The target is the (S)-ureidoglycine aminohydrolase cupin domain-containing protein from Micrococcales.

Target sequence: MNQQHHVAALRPLERDLGERSPKPTAVTDGMLEASDSLWGRAGLDVGYWECTPGRFTATRDGYTEICQILSGRVSIEVEGEAPVTLEAGDTLVMPSGWRGVWTVHETVRKLYVIVDDAPAP

Starting minibinder sequence: NPASDPLVQKAVAIYTRWAREAREEYGEKDPEQYRREYDAIIADARKRMVRYYLDGPEAEAYFAEVLRQVEEALQ

In silico complex, binder last:
Amino acid sequence: MNQQHHVAALRPLERDLGERSPKPTAVTDGMLEASDSLWGRAGLDVGYWECTPGRFTATRDGYTEICQILSGRVSIEVEGEAPVTLEAGDTLVMPSGWRGVWTVHETVRKLYVIVDDAPAP
Amino acid sequence: NPASDPLVQKAVAIYTRWAREAREEYGEKDPEQYRREYDAIIADARKRMVRYYLDGPEAEAYFAEVLRQVEEALQ
């Protein structure tokens, strides 16, 4: 029935993520974001995201995000922690329950993997 | 207006694509599996509209519009 296959995305920085739209959690006016799912199913989404400079809040309630910065530069602030600045090649893991503030210094693009929490036993 | 909201439109595009892929893979061959995949896709859409794309008391209305548009696109 099902044939074995894979999904490959070459040259991720050249990928068109579609029309940018305002970021709902932005605290800075004029931030625009876009995203495109490469592959997924319920509870698991692999794709790309981009966002223009500015500052926004973020939470991860009920899911974990693993991401790698592909281009641009961002700083991450979590209460009680020293700020971290990420650039191309850097990895960020935001486990379920995470909350923080992103400051985008240069338009950023990232690969993301979003995984829902396992159901309670 | 939920019907024209960019986040609703993006969600509709993603979930319509996932549902069409499930229908092509399972639709006539395994209707019960298609039904399970479709239900899981719709549950995922609700979760994302409430948790990931939108925050606040309006999320259910936005999810209802996503569902309406996805079902219309699949007719």

All structures and outcomes described here are computed predictions, and none has been tested experimentally.

## Mutant 1: position 18

Glutamine in place of Trp18, in the binder's first helix, is predicted to impair binding. The tryptophan lies against target Gly40 and Arg41, whereas the mutant cannot be placed reliably on the target. A broad ring probably covers the backbone around a glycine better than a flexible amide does. The starting design remains the current lead.

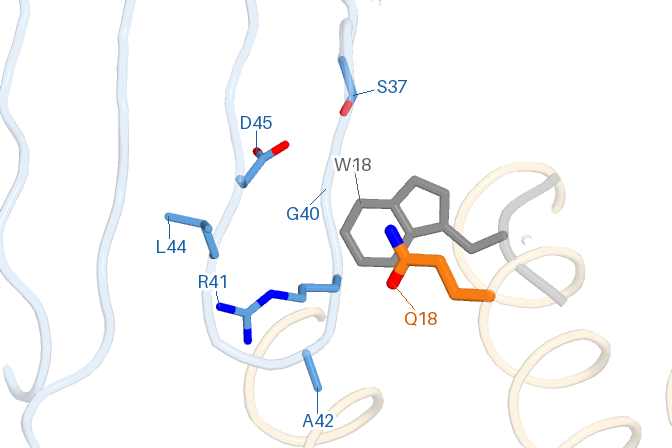
Glutamine (orange, new) in place of binder Trp18 (gray, old), with target residues including Gly40, Arg41 and Ala42 in blue. Throughout, dashed lines are the polar contacts of just the one model drawn; the description keeps to bonds found in a majority of the models.

## Mutant 2: position 44

With glutamate in place of Asp44, in the binder's second helix, predicted affinity decreases. The aspartate rests on target Ala42 and hydrogen-bonds to the Gly43 backbone, despite the like charge of target Asp116 nearby. The mutant has no well-defined binding mode. Since charge is conserved, the extra methylene may overshoot that backbone site. Aspartate stays.

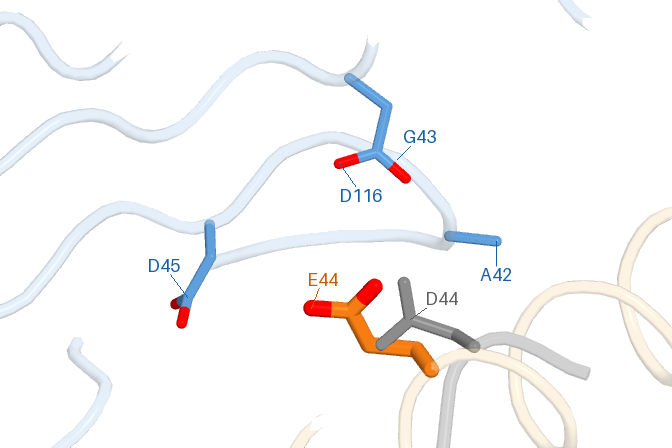
Glutamate in place of binder Asp44, with target Ala42, Gly43 and Asp116.

## Mutant 3: position 54

Glutamate in place of Leu54, in the loop after the binder's second helix, is predicted to be advantageous. Leucine makes no consistent contact, while glutamate sits against target Thr25 and hydrogen-bonds to the backbone of target Thr59. This plausibly anchors the loop to a polar patch, and the mutant becomes the current lead.

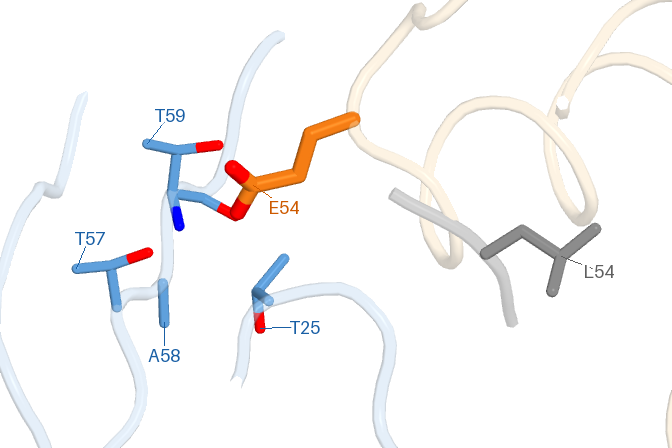
Glutamate in place of binder Leu54 near target Thr25 and Thr59, with the old binder superposed on the new pose.

## Mutant 4: position 10

Isoleucine in place of Lys10, in the binder's first helix, is predicted to be severely damaging. In the current lead, lysine contacts target Ser35 and hydrogen-bonds to the target backbone at Leu17 and Ser35. The short, branched isoleucine side chain cannot donate such bonds, which may explain why no dependable complex emerges. The mutation is discarded.

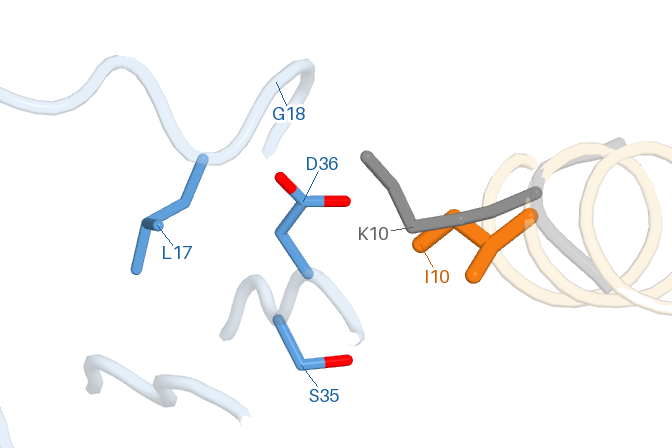
Isoleucine in place of binder Lys10, superposed on the earlier design's pose, with target Leu17, Ser35 and Asp36.

## Mutant 5: position 7

A binder with phenylalanine in place of Leu7, in the first helix, outperforms the current lead in silico and replaces it. Leucine only grazes target Ser21 and Glu33, and phenylalanine is similarly marginal at target Ser35. Elsewhere, binder Lys10 gains a salt bridge to target Asp36, and binder Tyr52 gains contact with target Pro24 and a hydrogen bond to Glu33. The benefit may therefore be indirect, through altered seating of the helices.

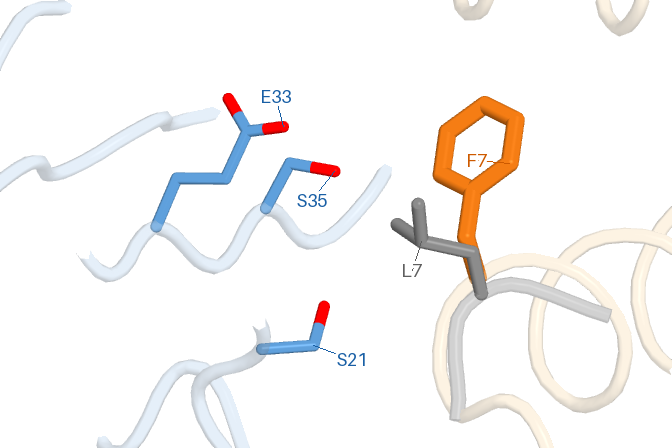
Phenylalanine in place of binder Leu7, with target Ser21, Glu33 and Ser35.

## Mutant 6: position 10

Predicted affinity decreases with histidine in place of binder Lys10. Lysine lies along target Ser35 and pairs with Asp36, whereas histidine merely brushes these residues and target Ser37. Shorter and mostly uncharged at neutral pH, histidine is probably a poor partner for the carboxylate. Lysine is retained.

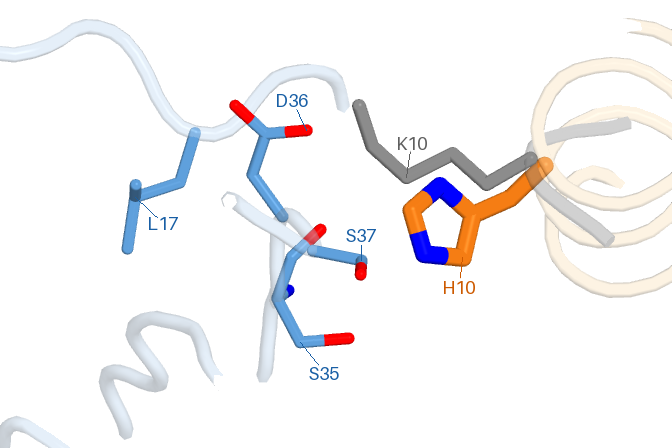
Histidine in place of binder Lys10, with target Ser35, Asp36 and Ser37.

## Mutant 7: position 54

Leucine in place of Glu54, a reversion in the binder's loop, is predicted to be tolerated, with essentially no change. Contact with target Thr25 survives, but contact with target Ala58 and the hydrogen bond to the Thr59 backbone are lost. The contacts do not explain why this costs so little. The current lead keeps glutamate.

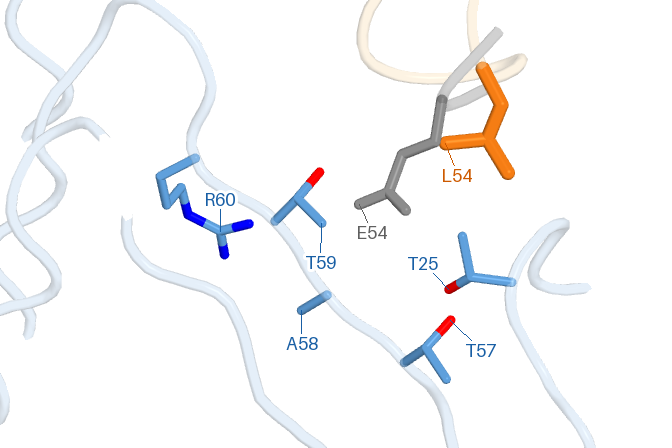
Leucine in place of binder Glu54, with target Thr25, Ala58 and Thr59.

## Mutant 8: position 51

With tryptophan in place of Arg51, in the second helix, the binder is predicted to bind far worse. Arginine leans on target Tyr63 and forms a salt bridge with target Asp116, while the mutant finds no convincing position. The indole removes the charge and may also be too bulky for the site. Arginine stays.

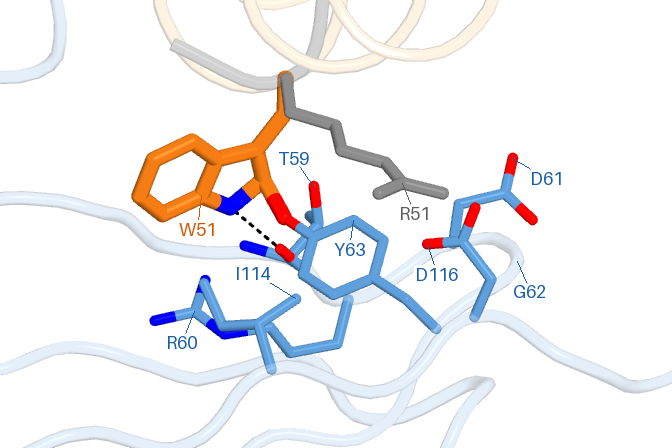
Tryptophan in place of binder Arg51, with target Tyr63, Ile114 and Asp116.

## Mutant 9: position 40

Glutamate in place of Ala40, in the binder's second helix, is predicted to improve binding and is carried forward. Both side chains make only glancing contact with target Ala42, so the contacts leave this gain unexplained.

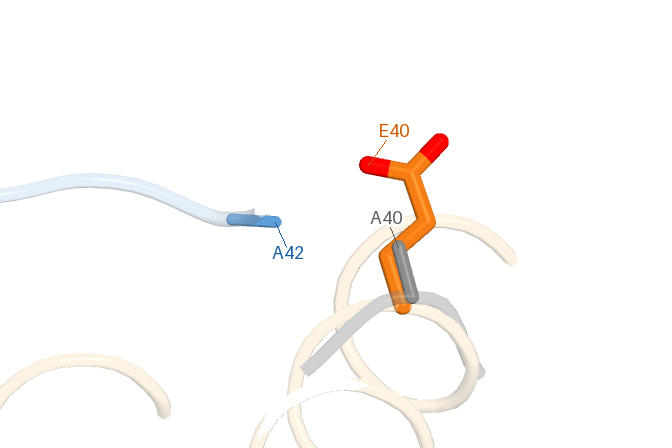
Glutamate in place of binder Ala40, with target Ala42.

## Mutant 10: position 54

Leucine in place of Glu54, now in a binder carrying Glu40, greatly underperforms in silico and is rejected. Here glutamate hydrogen-bonds to both the backbone and the side chain of target Thr59. Leucine keeps only the contact with target Thr25, and binder Trp18 also loses contact with target Ala42. The contrast with mutant 7 suggests that this loop anchor matters more in the new background.

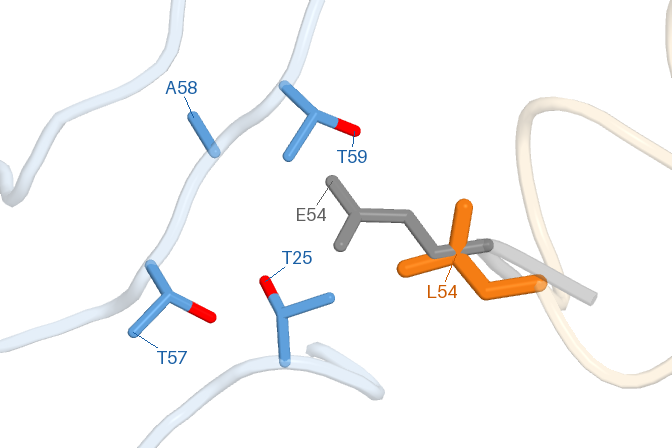
Leucine in place of binder Glu54, with target Thr25, Thr57, Ala58 and Thr59.

## Mutant 11: position 10

Leucine in place of binder Lys10 is predicted to impair binding severely. Lysine contacts target Ser35, hydrogen-bonds to the backbone of target Leu17 and pairs with target Asp36. With leucine, the binder's placement becomes uncertain. As with isoleucine, hydrophobic bulk apparently cannot substitute for the charged amine, and the current lead stands.

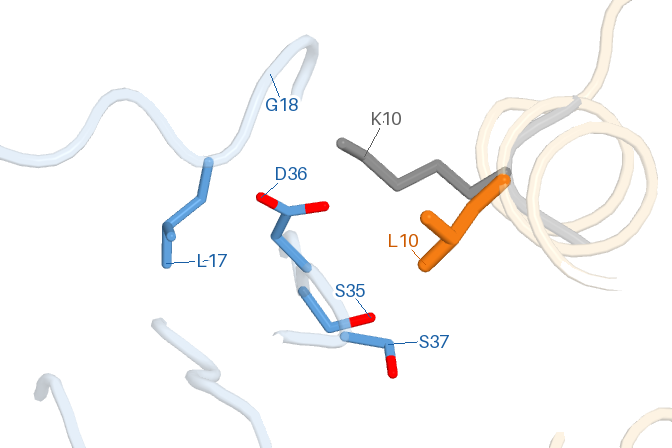
Leucine in place of binder Lys10, superposed on the earlier design's pose, with target Leu17, Ser35 and Asp36.

## Mutant 12: position 54

A binder with valine in place of Glu54 is predicted to bind worse. Valine nestles against target Pro24 and Thr25 but gives up the hydrogen bonding to target Thr59. The added proline contact may be why the penalty is smaller than for leucine in the same background. Glutamate is kept.

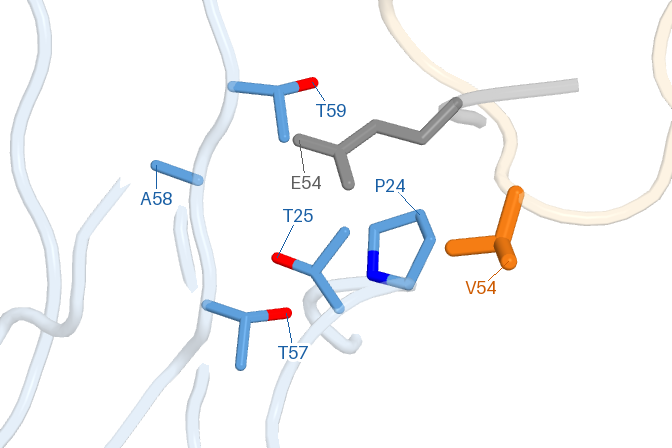
Valine in place of binder Glu54, with target Pro24, Thr25 and Thr59.

## Mutant 13: position 52

Serine in place of Tyr52, in the binder's second helix, leaves predicted affinity about unchanged and is not adopted. Tyrosine covers target Pro24 and Glu33 and hydrogen-bonds to the latter, while serine scarcely reaches Pro24. Binder Arg51 gains contact with target Ile114, and binder Pro6 parts from target Ser21. Either the ring contributes little or these changes offset one another.

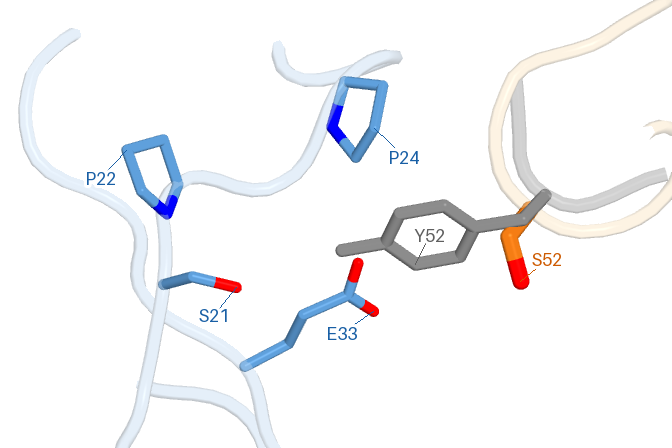
Serine in place of binder Tyr52, with target Pro24 and Glu33.

## Mutant 14: position 52

With lysine in place of binder Tyr52, predicted affinity increases greatly. Lysine preserves contact with target Pro24 and replaces the hydrogen bond to target Glu33 with a salt bridge. Binder Arg51 again gains contact with target Ile114, but that also occurs with serine without net benefit, so the charge pair is the likelier cause. This mutant becomes the current lead.

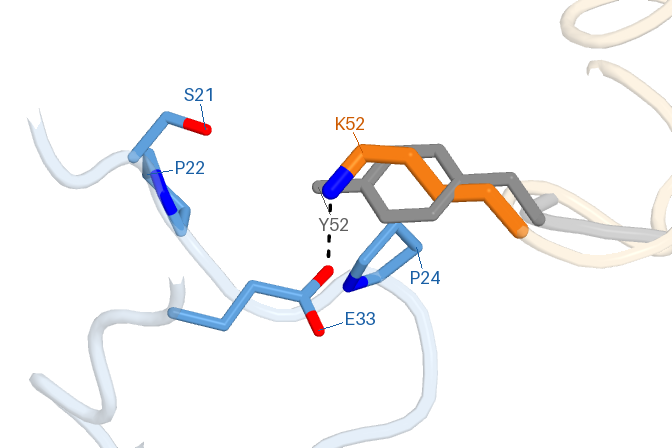
Lysine in place of binder Tyr52, with target Pro24 and Glu33.

## Mutant 15: position 10

Alanine in place of binder Lys10 is predicted to be damaging. The contact with target Ser35 and the salt bridge to Asp36 disappear, and the methyl group finds no lasting partner. A penalty on simple truncation suggests that lysine contributes favorable interactions of its own, and it stays.

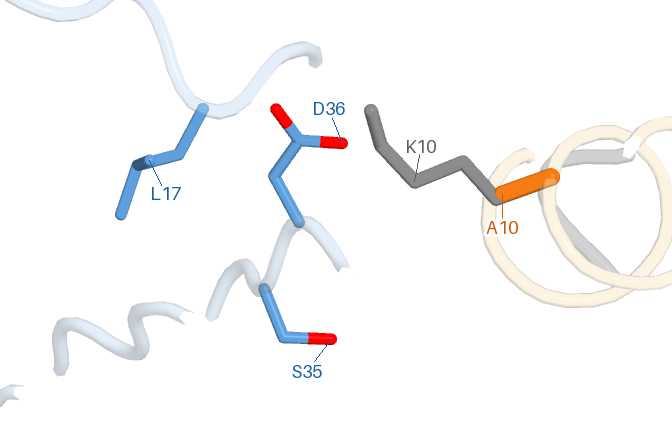
Alanine in place of binder Lys10, with target Leu17, Ser35 and Asp36.

## Mutant 16: position 52

Alanine in place of binder Lys52 underperforms the current lead in silico and is set aside. It only skims target Pro24 and cannot pair with target Glu33. This supports the inference that lysine supplies both a hydrocarbon stem for the proline and a charged tip for the carboxylate.

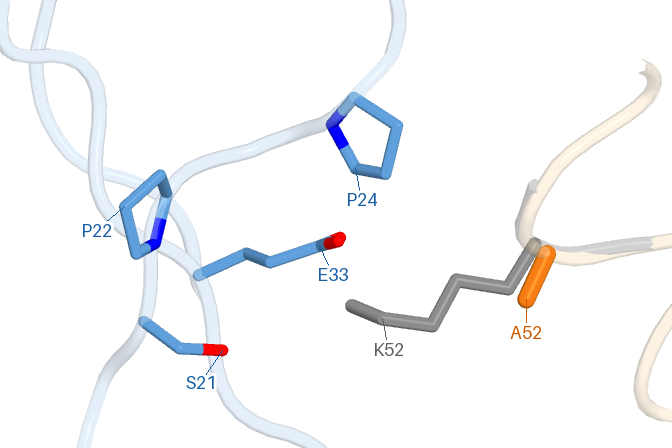
Alanine in place of binder Lys52, with target Pro24 and Glu33.

## Mutant 17: position 44

For serine in place of binder Asp44, predicted affinity decreases sharply. Serine loses the hydrogen bond to the target Gly43 backbone and only lightly meets target Arg41, Ala42 and Gly43. Binder Trp18 also loses contact with target Arg41 and Ala42, as does binder Glu54 with target Thr25. New contacts from binder Lys10, Ile14 and Arg48 to target Asp36, Ser37 and Ser35, respectively, do not compensate. Aspartate, which may help set the binder's overall position, is retained.

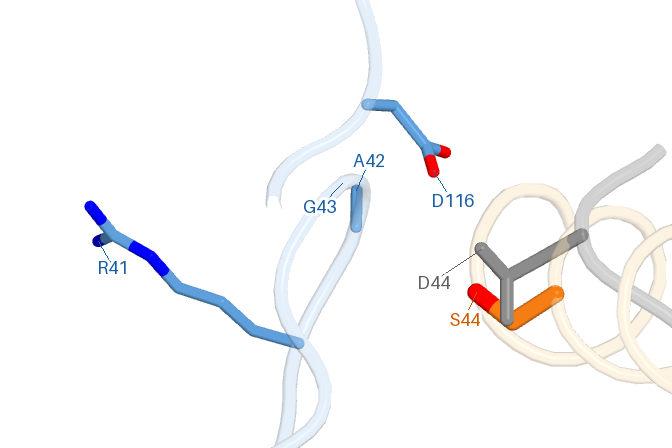
Serine in place of binder Asp44, with target Arg41, Ala42 and Gly43.

## Final design and target preferences

The best design carries phenylalanine in place of Leu7, glutamate in place of Ala40, lysine in place of Tyr52 and glutamate in place of Leu54. It is predicted to bind far better than the starting design, with a confidently modelled interface.

Final sequence: NPASDPFVQKAVAIYTRWAREAREEYGEKDPEQYRREYDEIIADARKRMVRKYEDGPEAEAYFAEVLRQVEEALQ

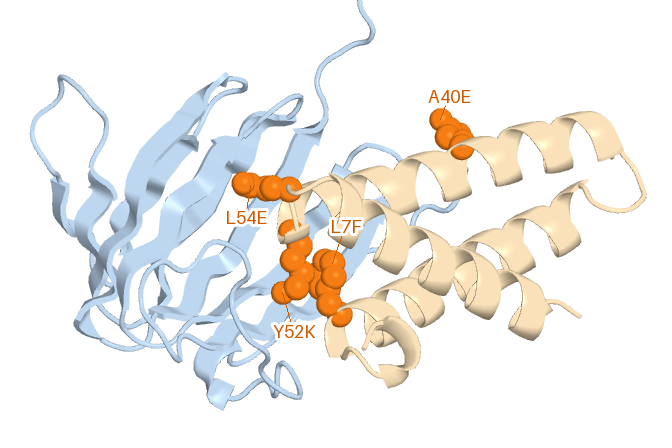
The final complex, with the target in pale blue, the binder in pale orange and side chains that differ from the start as orange spheres.

The predictions favor long, positively charged side chains facing this target's carboxylates. Binder Lys10 pairs with target Asp36, binder Lys52 with target Glu33, and binder Arg51 with target Asp116, and each also lies against neighboring target residues. Binder Lys47 and Arg48 add salt bridges to target Asp116 and Asp45, respectively, although neither is tested by mutation.

At the target's Gly40 to Gly43 segment, the predictions favor a broad aromatic ring at binder position 18 and aspartate at position 44, where neither glutamate nor serine substitutes. Glutamate is preferred at binder position 54, where it hydrogen-bonds to target Thr59, although its advantage depends on the background. Binder Phe7 and Glu40 are favored despite little direct contact. The changes predicted to be worth avoiding are uncharged residues at binder position 10, glutamine at 18, replacement of the short carboxylate at 44, tryptophan at 51, truncation of the lysine at 52 and, once Glu40 is present, leucine or valine at 54.